Designing a nanobody against a VOC domain-containing protein

The target is a VOC domain-containing protein from Acidobacteriaceae.

Target sequence: MSYRFTAMLHIPGDVREAVSFYERAFGATTGWSTPPAEDMVAQLLVHGAEFWVHPEGEAIGNPSPAQLGGTAVRLMLIVDDPDAVFDQAVASGAVVRSPMQDRDYGWRDGSVQDPFGHRWEIGKPL

Starting nanobody, numbered sequentially along the chain: QVQLQESGGGLVQAGGSLRLSCAASGNTFSIEAMGWYRQAPGKEREFVAGIALGMTYYADSVKGRFTISRDNAKNTVYLQMNSLKPEDTAVYYCAAQLAGERGPYWGQGTQVTVSS

Predicted starting complex, target first:
């Protein structure tokens, strides 16, 4: 028996803008998607890892961080070069929440909030 | 690697129905999305219907007339096409998208011709 895990991120506003942001920030490429539109759904690929983007929809129980005033979830992006990925995310429009640094729990990590309100921790074990 | 085999195309009169099938073989557990696209002569391939992570999606031109479904035990996706119109005439292609991979796998296509 094998398991996989992925995430579906709810996006306020135009999902095309989110696709563009993740392409710039993380080098994401699109796998499967509906035709490009404000309400598109897409599979995004980052070096074989994946997550999905989907429009927010309060009426169908798909709130975004903007609708909630925050998020209960922080996504962990574990990469070979977290400094480069972190810097690129910030250059692409993400806001620093915790600076990139070596931590006493044995990781080098930092965290950002993306323009759509989702929280990302970017790091690697030391 | 996934291979896709479409079937069910043919000639049908306007107002009629057809059911397309697409059987997948190979690394089928990793399939996260399957769908149908179509290409009429002289036009670009366009999205028709898709099923991704259990959710279904349709092009506006086919909503209410076409239904996509998946039989996980057979690794087969179906497109039930009702109330067919001459405008639905095209080669229909099945596609499958695997987890973590770029680009879909495509079938060879099956011709659907709707006569007036």
């Amino acid at each position: 028996m094998s398991y996989r895990f992925t995430a579906m991120l709810h996006i306020p506003g135009d999902v095309r803008e989110a696709v563009s942001f993740y392409e710039r920030a993380f080098g994401a490429t699109t796998g499967w998607s509906t035709p490009p539109a404000e309400d598109m759904v897409a599979q995004l690929l980052v070096h074989g890892a994946e997550f999905w983007v989907h429009p927010e929809g309060e009426a169908i129980g798909n709130p975004s961080p903007a609708q909630l005033g925050g998020t209960a979830v922080r996504l962990m992006l574990i990469v070979d070069d977290p400094d480069a990925v972190f810097d690129q995310a910030v250059a692409s429009g993400a806001v620093v929440r915790s600076p990139m640094q070596d931590r006493d729990y044995g990781w080098r990590d930092g965290s950002v909030q993306d323009p759509f309100g989702h929280r990302w921790e970017i790091g690697k074990p030391l | 690697q996934v291979q896709l085999q479409e079937s069910g195309g043919g000639l049908v009169q306007a107002g009629g129905s057809l059911r397309l099938s697409c059987a997948a073989s190979g690394n089928t557990f990793s399939i996260e999305a399957m769908g149908w696209y179509r290409q009429a002569p002289g036009k670009e391939r366009e999205f028709v219907a898709g099923i991704a992570l259990g959710m279904t999606y349709y092009a506006d031109s086919v909503k209410g007339r076409f239904t996509i479904s998946r039989d996980n035990a057979k690794n087969t996706v179906y497109l039930q096409m009702n109330s067919l119109k001459p405008e639905d005439t095209a080669v229909y292609y099945c596609a499958a998208q695997l987890a973590g991979e770029r680009g879909p796998y495509w079938g060879q296509g099956t011709q659907v011709t709707v006569s007036s």

All structures and binding effects described here come from computation rather than measurement.

1. Ala52, in the binder's CDR2, rests against the target's Trp32 and Trp52. What does p.Ala52Thr do to the starting design, which is the first parent? The swap is predicted to be strongly deleterious, so the parent stays. No reliable binding pose emerges, perhaps because the space beside the indole rings suits a methyl group but not a branched, partly polar side chain.

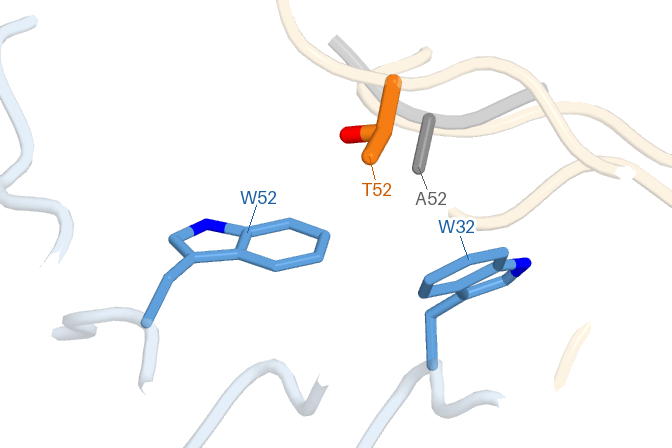
The p.Ala52Thr swap beside target Trp32 and Trp52, with the old side chain in gray, the new one in orange and target residues in blue. Here and below, any dashes link polar atoms that lie close in one sampled model; the discussion ignores those that don't recur across predictions.

2. Also in CDR2, Leu53 lies against target Trp52, and Tyr57 against target Trp32, Thr34 and Val41. How do p.Leu53Val and p.Tyr57Phe fare together? The pair is predicted to be highly deleterious and is dropped. The complex cannot be modelled with confidence. A shorter reach at 53 or the missing hydroxyl at 57 could be responsible, and this trial cannot separate them.

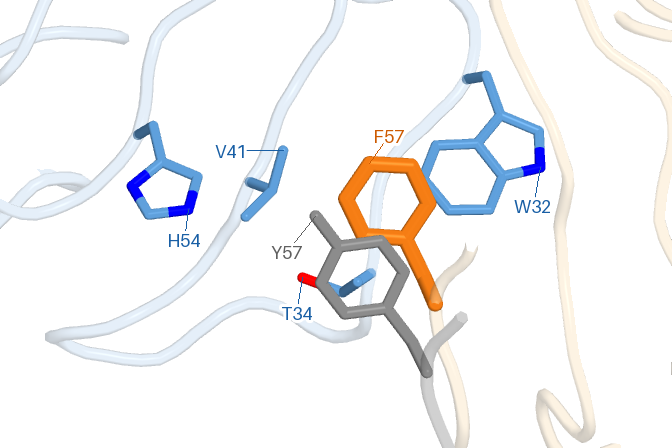
The p.Tyr57Phe swap with target Trp32, Thr34, Val41 and His54.

3. The binder's Tyr57 spreads its ring over target Trp32, Thr34 and Val41. What happens with p.Tyr57Thr, which keeps a hydroxyl but removes the ring? A severely deleterious effect is predicted, and tyrosine stays. There is no dependable pose to inspect, but threonine is probably too short to cover the same patch.

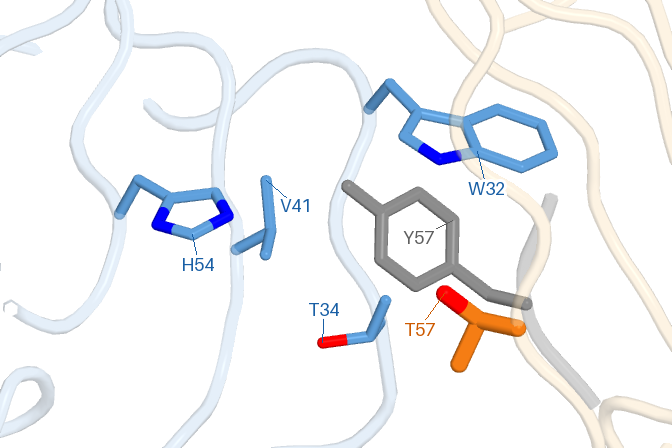
The p.Tyr57Thr swap with target Trp32, Thr34, Val41 and His54.

4. Gly50 in CDR2 only grazes target Trp32, while Gly100 in CDR3 makes a backbone hydrogen bond to target Glu50. What comes of giving both a side chain, through p.Gly50Trp and p.Gly100Ala? Together they are predicted to be strongly deleterious, and neither is kept. The binder's placement becomes uncertain. A bulky tryptophan may crowd target Trp32, though the alanine cannot be ruled out as a cause.

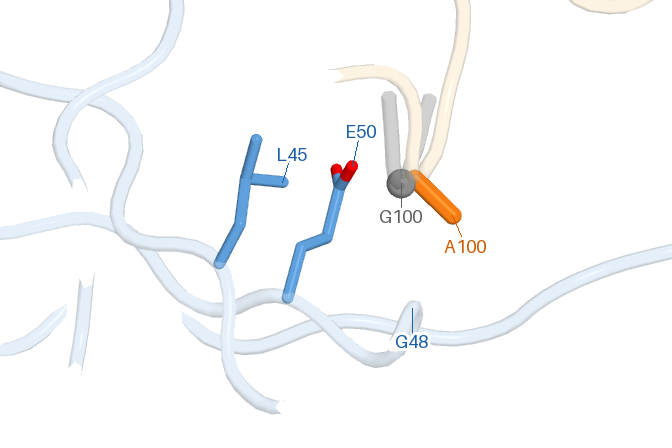
The p.Gly100Ala swap with target Leu45, Gly48 and Glu50.

5. With no side chain, the binder's Gly50 makes scant contact with target Trp32. How does p.Gly50Ala change things? This swap is predicted to be beneficial, and the design becomes the parent. Ala50 now sits against Trp32, and the binder's Glu32 gains contact with target Trp52. The methyl group likely fills a small gap beside the ring, one that may be too tight for tryptophan.

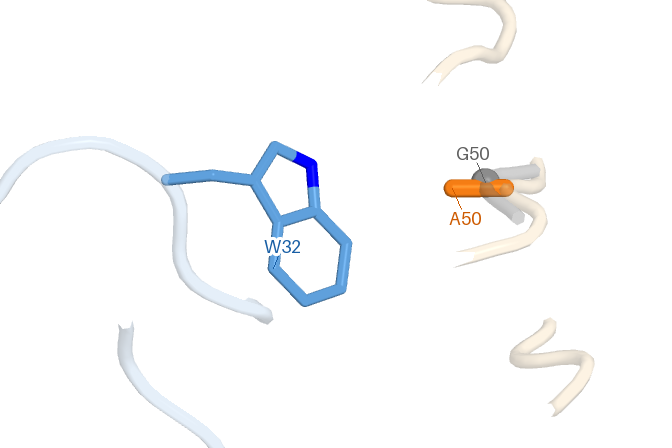
The p.Gly50Ala swap with target Trp32.

6. Ser30, in the binder's CDR1, just brushes target Arg4. Does p.Ser30Asn, with its longer polar side chain, make a difference? It is predicted to be roughly neutral, so serine remains. Asn30 does form a hydrogen bond to Arg4, but such a bond may merely replace those both groups already make with water.

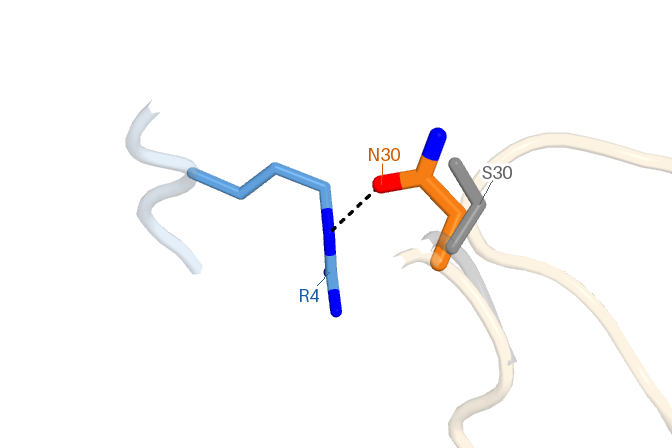
The p.Ser30Asn swap with target Arg4.

7. The binder's Leu53 leans on target Trp52. What does p.Leu53Val do on its own? The prediction is strongly deleterious, and the parent is unchanged. No convincing pose is found. Valine is also hydrophobic, but it is shorter and branches next to the backbone, so it may fail to reach the ring. This swap could explain trial 2 by itself, leaving the effect of phenylalanine at 57 unknown.

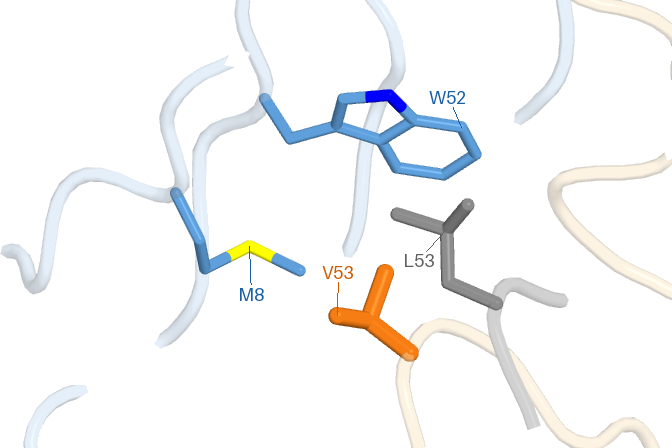
The p.Leu53Val swap with target Met8 and Trp52.

8. In the parent, Tyr57 still covers target Trp32, Thr34 and Val41. How does a different aromatic ring fare, in p.Tyr57His? It is predicted to be deleterious and is set aside. The pose is again uncertain. Histidine is smaller and more polar than tyrosine, so, like threonine, it probably covers this largely nonpolar patch less well.

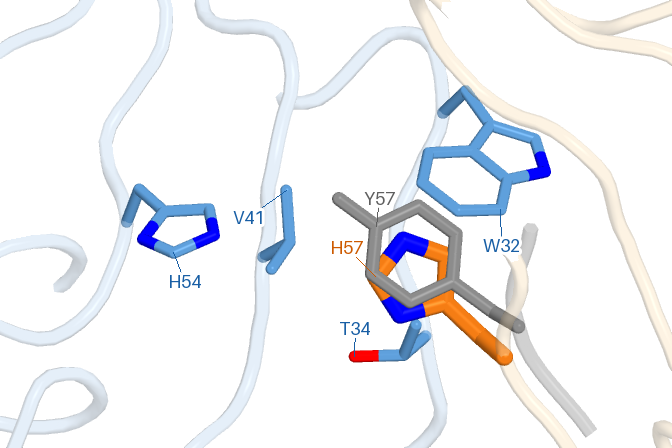
The p.Tyr57His swap with target Trp32, Thr34, Val41 and His54.

9. Met55 in the parent's CDR2 touches target His54, and Gly100 holds target Glu50 through its backbone. What is the effect of p.Met55Ser with p.Gly100Leu? The combination is predicted to be beneficial, and both swaps pass into the new parent. Ser55 has no lasting target contact. Leu100 keeps the backbone bond and nestles against target Ala49 and Glu50, while the binder's Arg102 gains contact with target Leu45. The added packing is a plausible source of the gain, but neither swap is isolated.

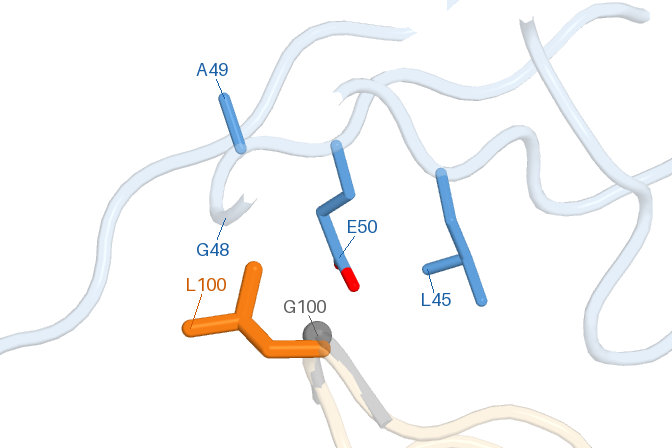
The p.Gly100Leu swap with target Leu45, Gly48, Ala49 and Glu50.

10. Glu32 in the binder's CDR1 forms a salt bridge with target Arg4, hydrogen-bonds to target Gln43 and touches target Trp52, yet lies near the like charge of target Glu50. What follows from p.Glu32Gln, paired with p.Tyr57Val at the target's Trp32, Thr34 and Val41 patch? The two are predicted to be highly deleterious and are discarded. No trustworthy pose results. Glutamine would ease the repulsion but give up the salt bridge, and valine removes the tyrosine ring, so either could be the cause.

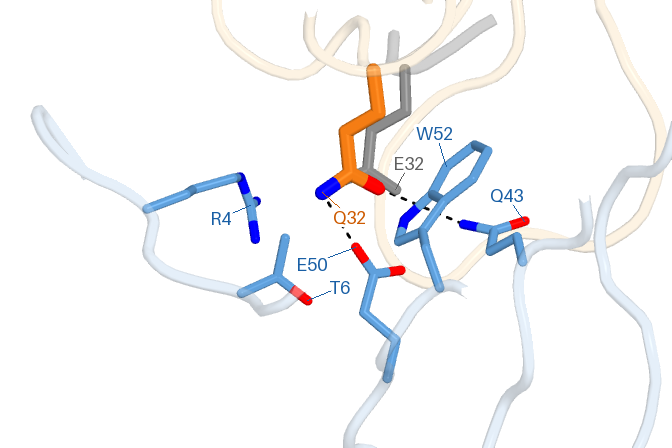
The p.Glu32Gln swap with target Arg4, Thr6, Gln43, Glu50 and Trp52.

11. The binder's Leu100 lies along target Ala49 and Glu50, with a backbone hydrogen bond to the latter. What does p.Leu100His bring? A deleterious effect is predicted, so leucine stays. His100 keeps those contacts, touches target Gly48 and hydrogen-bonds to its backbone, and the binder's Gln97 gains contact with target Gln43. The extra contacts do not explain the loss, although stripping water from a polar ring may cost more than they return.

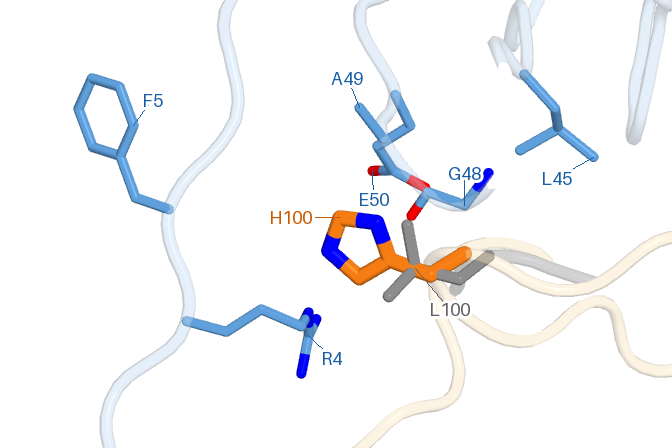
The p.Leu100His swap with target Leu45, Gly48, Ala49 and Glu50.

12. Back in CDR2, Leu53 rests on target Trp52. How does the larger side chain of p.Leu53Phe fare? It is predicted to be deleterious and is not carried forward. Phe53 touches target Met8 as well as Trp52, and the binder's Gln97 reaches target Gln43, but the binder's Ala52 and Tyr57 both lose contact with target Trp32. The ring seems to win its own contact by shifting the rest of the loop.

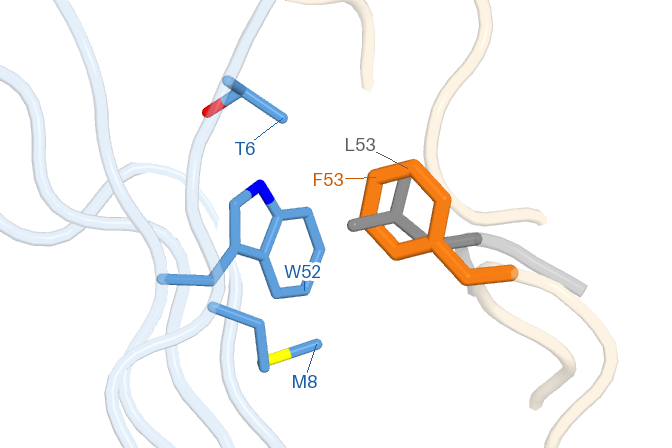
The p.Leu53Phe swap with target Thr6, Met8 and Trp52.

13. The binder's Ser30 is only just in reach of target Arg4, and its Leu53 meets target Trp52. What about p.Ser30Asp together with p.Leu53Pro? The predicted effect is severely deleterious, and the parent stands. The model settles on no clear pose. Aspartate could in principle pair with the arginine, whereas proline shortens the side chain and constrains the backbone. The other results at 53 make proline the likelier cause, without proving it.

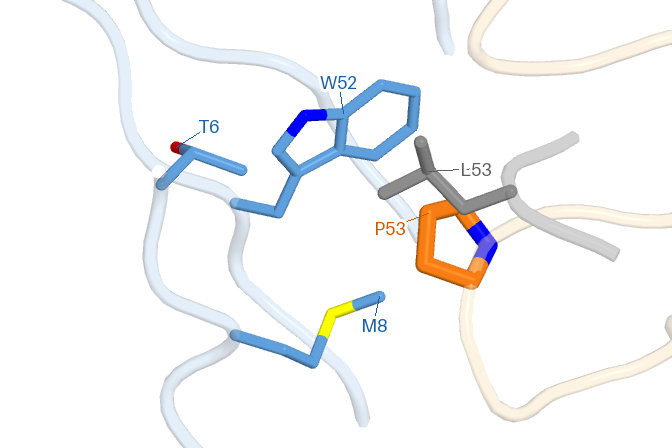
The p.Leu53Pro swap with target Thr6, Met8 and Trp52.

14. Leu100 gives CDR3 side-chain contact with target Ala49 and Glu50, plus the backbone bond to Glu50. Where does p.Leu100Thr lead? It is predicted to be strongly deleterious, and leucine is retained. Thr100 loses these interactions and only skims target Leu45. The binder's Glu101 takes over from Arg102 against Leu45 and hydrogen-bonds to the backbone of target His47. Branching near the backbone may reshape the loop, breaking a bond that glycine, leucine and histidine all keep.

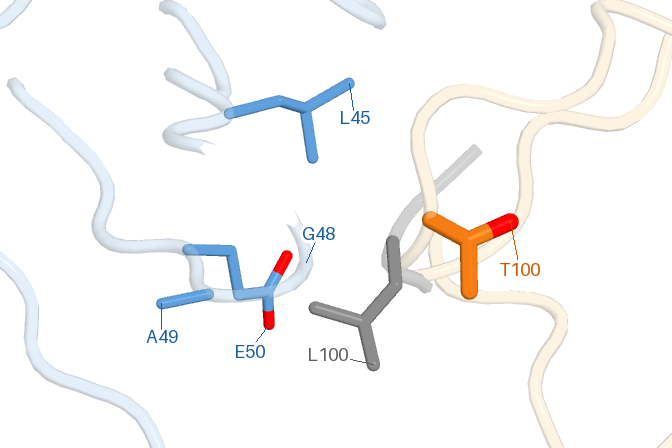
The p.Leu100Thr swap with target Leu45, Gly48, Ala49 and Glu50.

15. Arg102, further along CDR3, lies against target Thr29 and Leu45. What changes with the shorter, uncharged side chain of p.Arg102Asn? The swap is predicted to be about neutral, so the parent keeps arginine. Asn102 trades the packing for a hydrogen bond to Thr29, which suggests that the positive charge is not essential here.

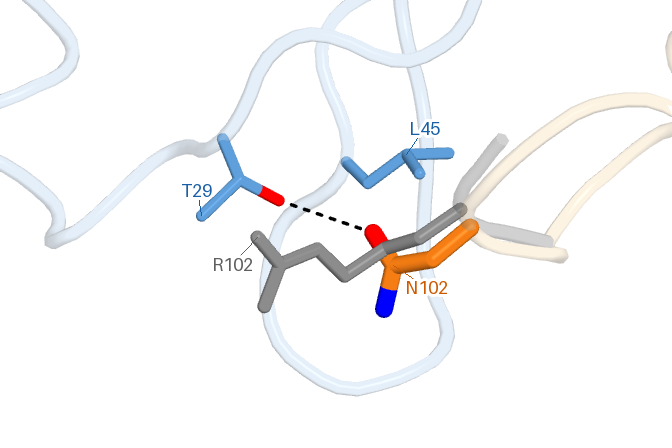
The p.Arg102Asn swap with target Thr29 and Leu45.

16. Gln97 in the binder's CDR3 contacts target Gly31 and Trp32. What does p.Gln97Asn do, keeping the amide on a side chain one carbon shorter? It is predicted to be beneficial and is kept. Asn97 stays against Trp32 but no longer touches Gly31. That change does not explain the gain, though a less flexible side chain may be cheaper to fix in place.

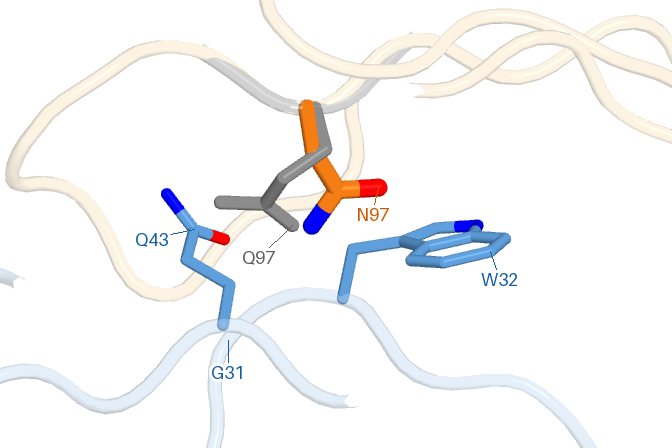
The p.Gln97Asn swap with target Gly31, Trp32 and Gln43.

The best design overall carries p.Gly50Ala, p.Met55Ser, p.Gln97Asn and p.Gly100Leu. It is predicted to bind far better than the starting nanobody, and its interface is modelled with confidence.

Final sequence: QVQLQESGGGLVQAGGSLRLSCAASGNTFSIEAMGWYRQAPGKEREFVAAIALGSTYYADSVKGRFTISRDNAKNTVYLQMNSLKPEDTAVYYCAANLALERGPYWGQGTQVTVSS

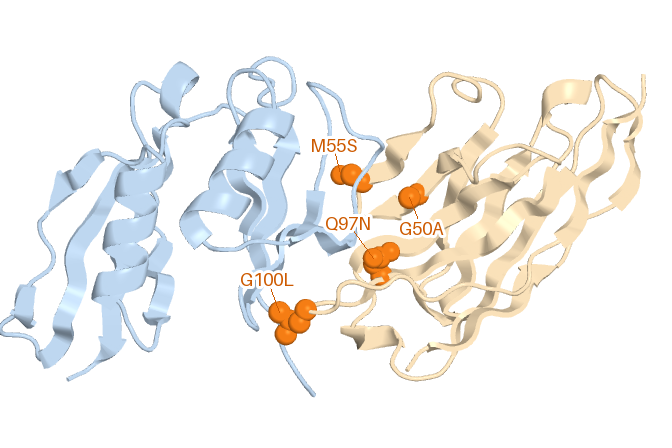
The whole final complex, with the target in pale blue, the binder in pale orange and the side chains that differ from the start as orange spheres.

The predictions favor a close fit around the target's Trp32 and Trp52. On the binder, that means alanine at 50 and 52, leucine at 53, tyrosine at 57 and asparagine at 97, with Ala33 also against target Trp32. Size appears tightly constrained: threonine at 52, valine or phenylalanine at 53, and threonine or histidine at 57 are all disfavored.

At the target's Ala49 and Glu50, the predictions favor leucine at binder position 100 over histidine or threonine, with its backbone hydrogen bond intact. The final model also keeps backbone bonds from binder Phe29 to target Arg4 and from binder Leu98 to target Gln43. The salt bridge between binder Glu32 and target Arg4 persists too, though its value is never tested alone.

Binder positions 30 and 102 look more forgiving, since each accepts asparagine, and 55 need not touch the target. Above all, the predictions argue against adding contacts for their own sake: a new hydrogen bond or a larger ring can bring no gain, or can disturb packing that already fits.